An antibody against Escherichia coli antigen 43, mutation by mutation

The starting design is an antibody Fv that sits across the strands and neighbouring loops of a segment of antigen 43 (Ag43), an E. coli autotransporter involved in biofilm formation.

Target sequence: MEGKADNVVLENGGRLDVLTGHTATNTRVDDGGTLDVRNGGTATTVSMGNGGVLLADSGAAVSGTRSDGKAFSIGGGQADALMLEKAVHSR

Starting design: VH: EVQLVQSGGGLVKPGGSLRLSCAASGITYRILYMSWVRQAPGKGLEWVSVIFPGGVTGYADSVKGRFTISRDNSKNTLYLQMNSLRAEDTAVYYCARFDVDPETGDLTGYWGQGTLVTVSS VL: DIQMTQSPSSLSASVGDRVTITCRASQSIFNFLNWYQQKPGKAPKLLIYAASNLASGVPSRFSGSGSETEFTLTISSLHPDDFATYYCQQIGANLKFTFGQGTKVEIK

This is the structural model for those sequences.
Amino acid sequence: MEGKADNVVLENGGRLDVLTGHTATNTRVDDGGTLDVRNGGTATTVSMGNGGVLLADSGAAVSGTRSDGKAFSIGGGQADALMLEKAVHSR
Amino acid sequence: EVQLVQSGGGLVKPGGSLRLSCAASGITYRILYMSWVRQAPGKGLEWVSVIFPGGVTGYADSVKGRFTISRDNSKNTLYLQMNSLRAEDTAVYYCARFDVDPETGDLTGYWGQGTLVTVSS
Amino acid sequence: DIQMTQSPSSLSASVGDRVTITCRASQSIFNFLNWYQQKPGKAPKLLIYAASNLASGVPSRFSGSGSETEFTLTISSLHPDDFATYYCQQIGANLKFTFGQGTKVEIK
Repeated sequence: MEGKADNVVLENGGRLDVLTGHTATNTRVDDGGTLDVRNGGTATTVSMGNGGVLLADSGAAVSGTRSDGKAFSIGGGQADALMLEKAVHSR
Repeated sequence: EVQLVQSGGGLVKPGGSLRLSCAASGITYRILYMSWVRQAPGKGLEWVSVIFPGGVTGYADSVKGRFTISRDNSKNTLYLQMNSLRAEDTAVYYCARFDVDPETGDLTGYWGQGTLVTVSS
Repeated sequence: DIQMTQSPSSLSASVGDRVTITCRASQSIFNFLNWYQQKPGKAPKLLIYAASNLASGVPSRFSGSGSETEFTLTISSLHPDDFATYYCQQIGANLKFTFGQGTKVEIK
């Protein structure tokens, strides 16, 4: 599942790769799911569940809610570039 | 303290153009998104446009192709370029900015004072 | 596009009443729903984000619940300051940020 995606649930081994110039909106990432946002990819309105995995390249932009429901925003040219979720690993 | 100060409204004839500005001061730099919202006299809120920090934008169908949202980070200012204005675009336009505290994840919404745009012959 | 339907359109209530306002989405929006309060001549004020999180500085008598397609704003004990119009807004499905029609809360 690449390119543009909306309203996707990732769980139980499900994976979405957001490539350069592509956008994902309204993505739920539950246990066993992985959202991987590459350099130049954008994922907005990401809902992280417990056990979900978010991977973000240094040039990715990702925003949404953490598993506790609180907000997060990483990348997008902001000065504090590495404020990743605890379940998120930079490559 | 955080302030959003709007400018650029006024009276314009149908088919005309205006650019709205929304200048921010005292705001933290962790932006979740920024938006324009309008309210016609006596009516409810209508979302107009959004911009995310990475430059991704969205538009309501009623304004798509006519309005352009943009941001100048060096001036800490949000813009709405409005072209091909119609009578139904008459409204008070609000800018909004939603910031995230990177430590707590708490969200704060800041709003401008509103700018009246009147499209009339 | 996602339709957001609020109910009721208006209500009359007394100080101290519990007030419940419902917002329904035409498709799942997970937890991506905000609630706003607006008084005449003023900009909206964010009350609740991500369905259930209280925004900074908002009194604890406000609470939000729900997910997927049905969401509720509750004011546990109405104060004089709470007579206003309330809006829900779905956030970002297909880069759209759709408002509900609003619910006017009036003094009885």

Residues are numbered sequentially along each chain, not by an antibody scheme. The heavy-chain loops cover target Thr42, Thr44 and the stretch from Lys70 to Met83, while the light-chain loops mainly meet Lys4 to Val9, Thr25 to Arg28 and Thr45 to Ser47. All structures and effects on binding here are computed, reflecting how a structure prediction model rates the interface, and none is measured. Each design is compared with the reference, the best design so far, which is initially the starting one.

What does heavy-chain Y29L + R30L + T104N do?

Prediction: Binding is much weaker, and the model cannot place the antibody reliably. In the reference, Arg30 of CDR-H1 forms a salt bridge with target Asp80 and a hydrogen bond to the target's Ser73 backbone, while the other two positions only graze the surface. Leucine can make neither bond, but no single mutation can be blamed.

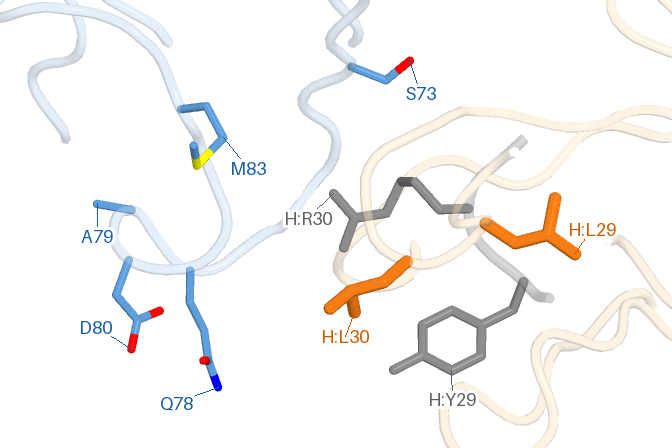
Heavy-chain R30L + Y29L near target Ser73, Gln78 and Asp80, with old side chains gray, new ones orange and target residues blue. The close-ups each come from a single predicted structure, whose polar contacts are dashed; the description keeps to bonds found in a majority of the models.

How does heavy-chain P102L + G105L with light-chain S28H fare?

Prediction: This design is far inferior by the score, with no dependable binding geometry. In the reference, CDR-H3 rests Pro102 on target Met83 and pairs the Gly105 backbone with that of target Ala71; light-chain Ser28 is peripheral. Replacing a proline and a glycine together may reshape the loop.

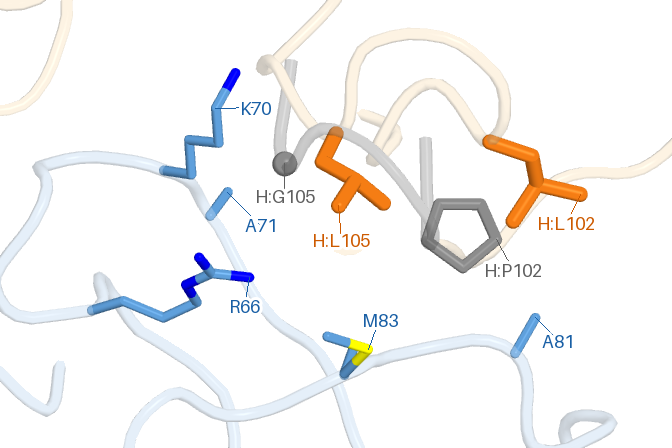
Heavy-chain G105L + P102L beside target Lys70, Ala71 and Met83.

What follows from heavy-chain I31G + V56I + G58N?

Prediction: The modelled interaction gets much weaker. Position 56 still lies against target Thr42, and 58 has no lasting contact either way. Gly31, however, loses the backbone hydrogen bonds Ile31 makes to target Ser73 and Gln78, and heavy-chain Arg30 and Pro53 also shed contacts. Glycine's flexibility may loosen CDR-H1.

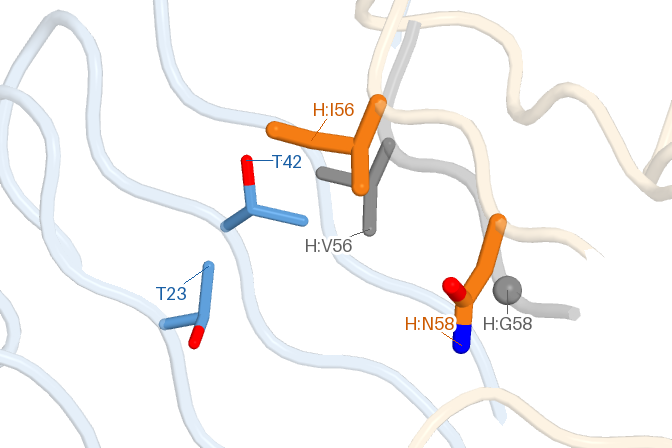
Heavy-chain V56I + G58N near target Thr23 and Thr42.

What about light-chain N94T alone?

Prediction: It weakens binding. Asn94 in CDR-L3 hydrogen-bonds to target Lys4 and, through its backbone, to target Asp6 and Thr25. Threonine keeps only the Asp6 bond, perhaps because it is shorter and branches close to the backbone.

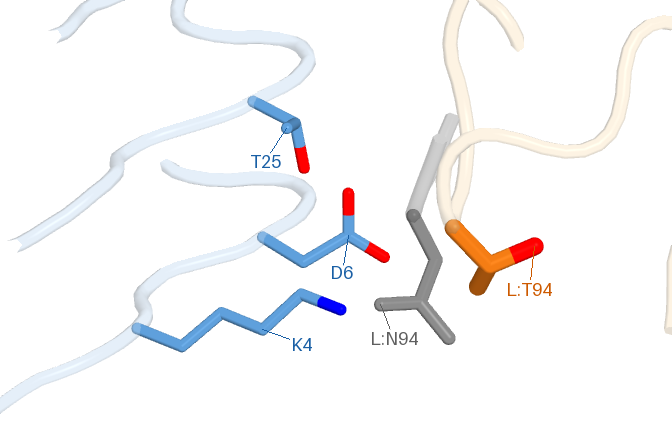
Light-chain N94T with target Lys4, Asp6 and Thr25.

What happens with heavy-chain F52Q?

Prediction: The antibody binds more weakly. Glutamine in CDR-H2 still touches target Thr44, but neighbouring Pro53 leaves target Gly76 and Gln78, and light-chain Asn94 loses its bond to target Thr25. A flat, rigid ring probably seats the antibody better than a flexible amide.

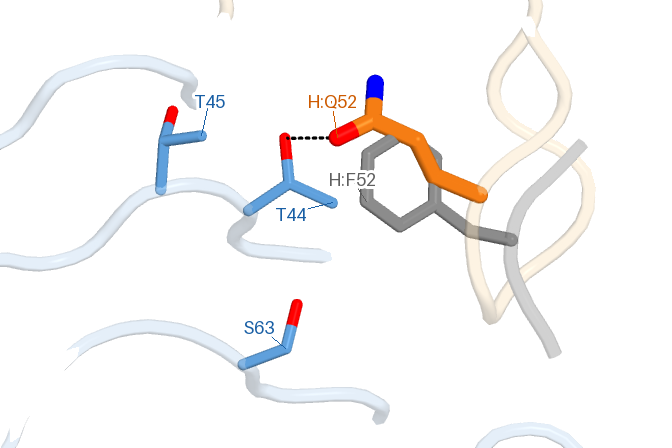
Heavy-chain F52Q beside target Thr44, Thr45 and Ser63.

How does light-chain N31Y + F32Q + G92P compare?

Prediction: By the model, it is less likely to bind. Tyr31 and Gln32 in CDR-L1 supply hydrogen bonds to target Ser47 and Thr65, and Pro92 meets target Thr45. But Phe32's cover over target Val46 and Ser47 goes, as do both backbone bonds of light-chain Asn94. The polar contacts apparently do not compensate.

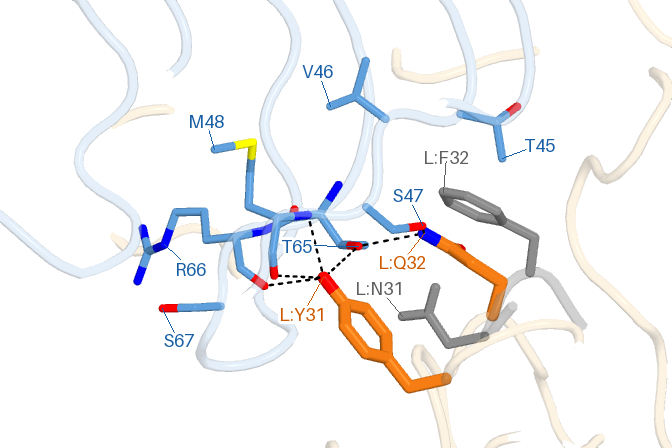
Light-chain F32Q + N31Y near target Thr45, Val46, Ser47 and Thr65.

What comes of heavy-chain I31N + G105W with light-chain I91S?

Prediction: The design is inferior by the score. Trp105 keeps the backbone pairing with target Ala71 and adds contact with target Lys70 and Leu82, so bulk can fit here. Position 91 still only skims target Thr45. The bonds from heavy-chain 31 to target Gln78 and from light-chain Asn94 to target Thr25 disappear, which may outweigh the gain.

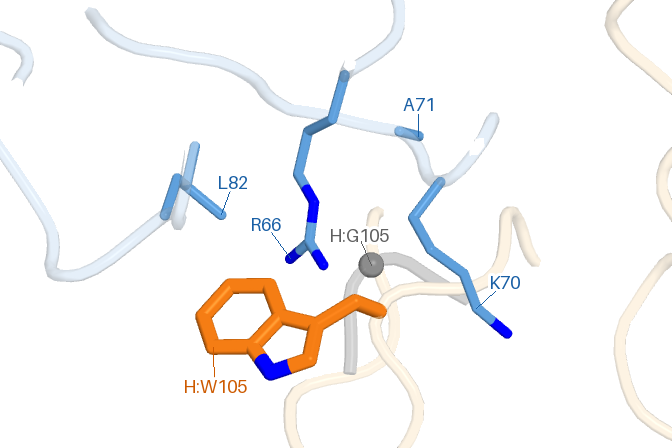
Heavy-chain G105W among target Lys70, Ala71 and Leu82.

And heavy-chain I31G + P53G with light-chain G92N?

Prediction: Binding weakens sharply, leaving no trustworthy model of the complex. In the reference, Ile31 and Pro53 both engage target Gln78, while Gly92 hardly reaches the target. Two new glycines could make the heavy-chain loops too mobile, though their effect is not isolated.

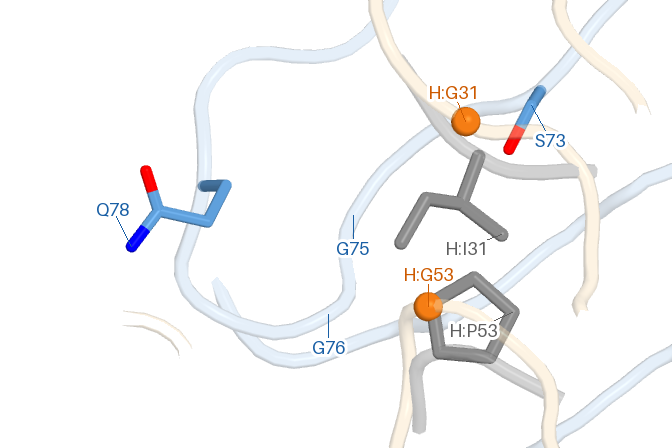
Heavy-chain P53G + I31G near target Ser73, Gly76 and Gln78.

What is the effect of light-chain Y49F?

Prediction: Binding is essentially unchanged, so the mutation is not kept. This framework tyrosine brushes target Gly69 to Ala71, and phenylalanine settles against target Lys70. The hydroxyl seems dispensable.

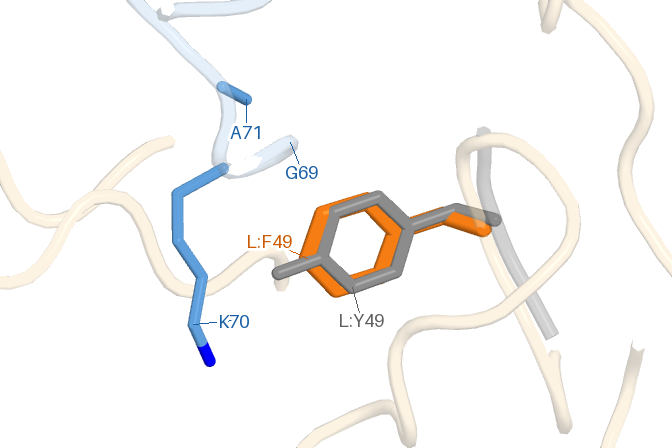
Light-chain Y49F beside target Gly69, Lys70 and Ala71.

Where does heavy-chain I31T + F52Y with light-chain F30Y land?

Prediction: It is about level by the score, and the starting design remains the reference. Thr31 keeps both backbone bonds and Tyr52 stays on target Thr44. Light-chain Tyr30 retains target Arg28 and reaches Ser47, but gives up Phe30's contacts with target Asn7, Val9, Asn26 and Thr27. Elsewhere the salt bridge to target Asp80 goes and light-chain Ile91 gains a backbone bond to target Asn26, so gains and losses may cancel.

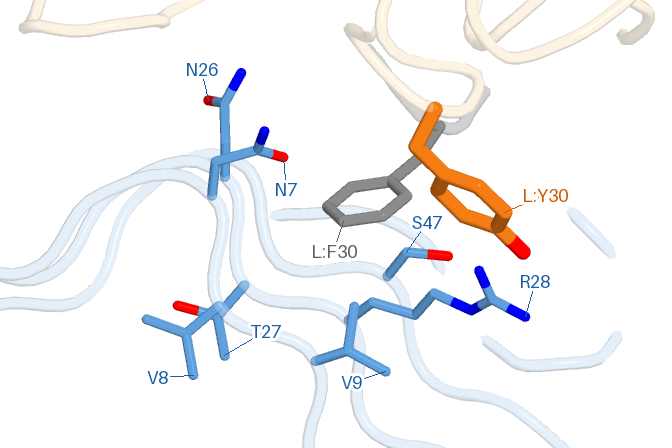
Light-chain F30Y near target Asn7, Val9, Arg28 and Ser47.

What does heavy-chain L32Y bring?

Prediction: It strengthens binding and becomes the reference. Leu32 in CDR-H1 scarcely reaches the target, whereas tyrosine lies against target Ser63, Gly64, Ala71 and Phe72 and hydrogen-bonds to the Gly64 backbone. The longer side chain seems to fill a gap, with its ring providing packing and its hydroxyl suited to the exposed backbone.

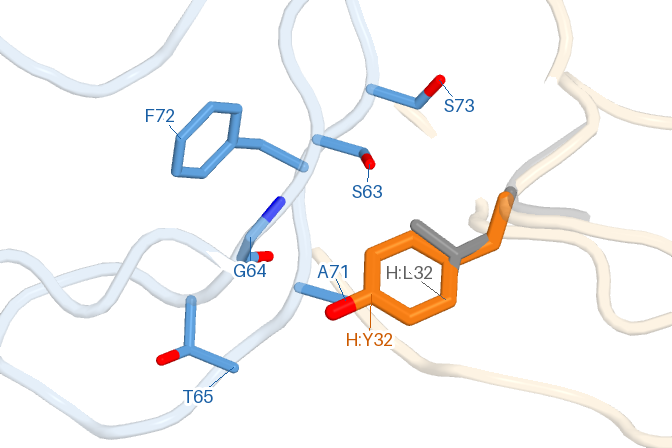
Heavy-chain L32Y among target Ser63, Gly64, Ala71 and Phe72.

With Tyr32 in place, what does heavy-chain I31L with light-chain A93S do?

Prediction: The modelled interaction gets stronger, and both mutations are carried forward. Leu31 preserves the backbone bonds to target Ser73 and Gln78. Ser93 adds a hydrogen bond to target Asp6, which alanine only grazes, and light-chain Ile91 closes on target Thr45. A small hydroxyl suits a carboxylate, but the credit cannot be divided between the two mutations.

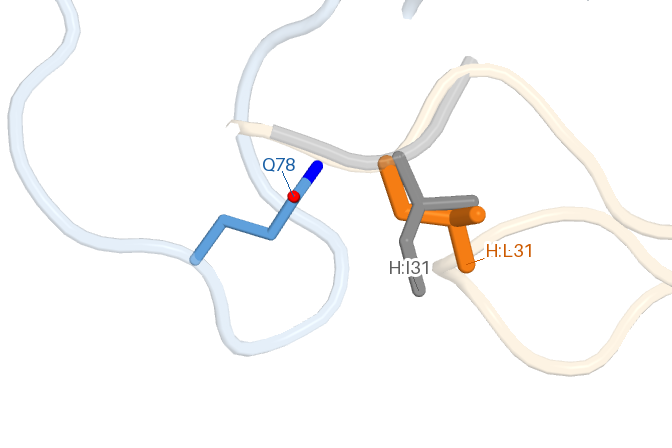
Heavy-chain I31L next to target Gln78.

How does heavy-chain F52L with light-chain F32I perform?

Prediction: This antibody binds more weakly than the reference. Leu52 still contacts target Thr44. Light-chain Ile32 touches target Asn26 and Thr45 but abandons the Val46, Ser47, Gly64 and Thr65 that phenylalanine covers, and heavy-chain Tyr32 slips off target Ala71 and Phe72. Smaller aliphatic groups probably cover these strands less well than rings.

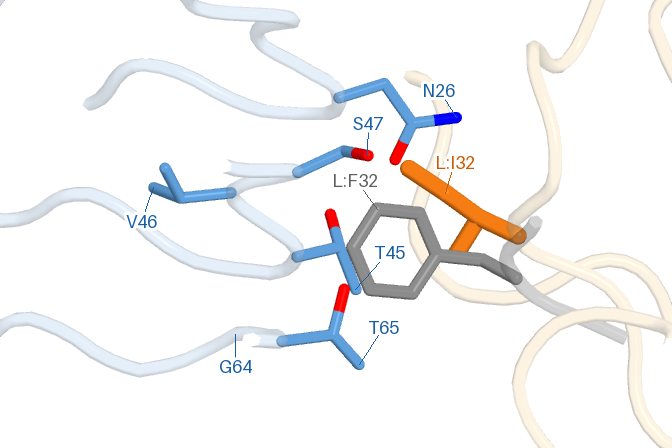
Light-chain F32I near target Asn26, Thr45, Val46 and Ser47.

What results from heavy-chain R30I + F52W with light-chain N31H?

Prediction: The design is superior by the score and becomes the reference. Trp52 spreads from target Thr44 onto Thr45 and Ser63. Light-chain His31 drops asparagine's bond to target Ser47 but both bonds to and leans on target Thr65. Ile30 gives up arginine's hydrogen bonds to the target's Ser73 and Ala79 backbone, so these are evidently not essential. The larger ring at 52 is a plausible, unproven source of the gain.

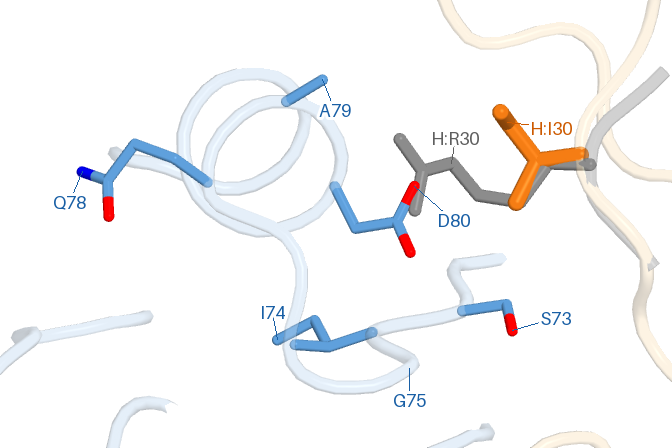
Heavy-chain R30I near target Ser73, Gln78, Ala79 and Asp80.

What does light-chain I91F + S93Y change?

Prediction: It is far less likely to bind, by the model. Phe91 stays on target Thr45, while Tyr93 trades serine's bond to target Asp6 for contacts with target Asn7 and Asn26. Light-chain Asn94 also loses Asp6, and heavy-chain Trp52 leaves target Ser63. Two added rings may crowd CDR-L3 out of position.

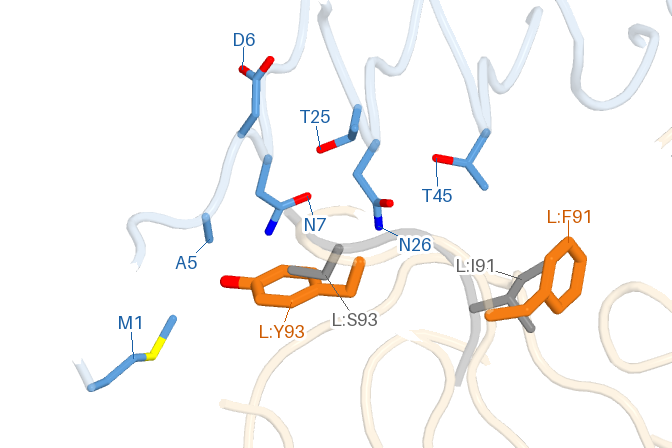
Light-chain S93Y + I91F near target Asp6, Asn7, Asn26 and Thr45.

The best design overall carries heavy-chain R30I + I31L + L32Y + F52W and light-chain N31H + A93S. It is far superior to the start by the score, and its interface is modelled with confidence.

Final design: VH: EVQLVQSGGGLVKPGGSLRLSCAASGITYILYYMSWVRQAPGKGLEWVSVIWPGGVTGYADSVKGRFTISRDNSKNTLYLQMNSLRAEDTAVYYCARFDVDPETGDLTGYWGQGTLVTVSS VL: DIQMTQSPSSLSASVGDRVTITCRASQSIFHFLNWYQQKPGKAPKLLIYAASNLASGVPSRFSGSGSETEFTLTISSLHPDDFATYYCQQIGSNLKFTFGQGTKVEIK

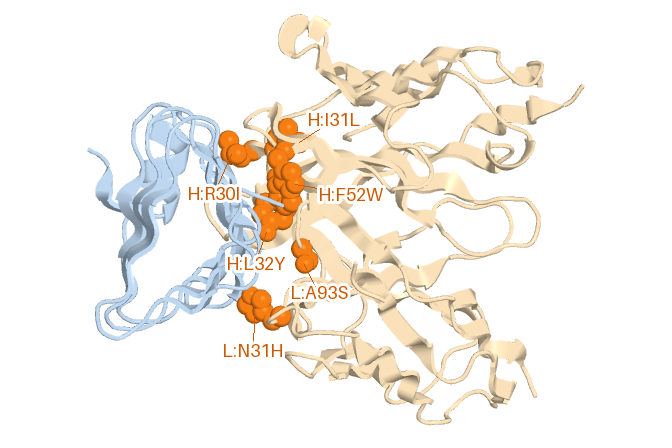
The whole final complex, with the target pale blue, the antibody pale orange and side chains that differ from the start as orange spheres.

For this target, the predictions favor aromatic rings laid across the strands: heavy-chain Tyr32 at target Gly64 and Phe72, heavy-chain Trp52 over target Thr44, Thr45 and Ser63, light-chain Phe32 over target Thr45 to Ser47, and a ring at light-chain 30 by target Arg28. They favor compact polar residues, light-chain Ser93 and Asn94, around target Asp6, and a hydrogen-bonding side chain at light-chain 31 for target Thr65. The final model also retains backbone bonds from heavy-chain 31 and 105 to target Ser73 and Ala71, and has salt bridges from heavy-chain Asp106 to target Lys70 and light-chain Glu68 to target Arg28.

The predictions disfavor glutamine at heavy-chain 52 and threonine at light-chain 94. On the less direct evidence of combined mutations, they also argue against glycine at heavy-chain 31, losing the ring at light-chain 32, and bulky rings at light-chain 91 and 93 together.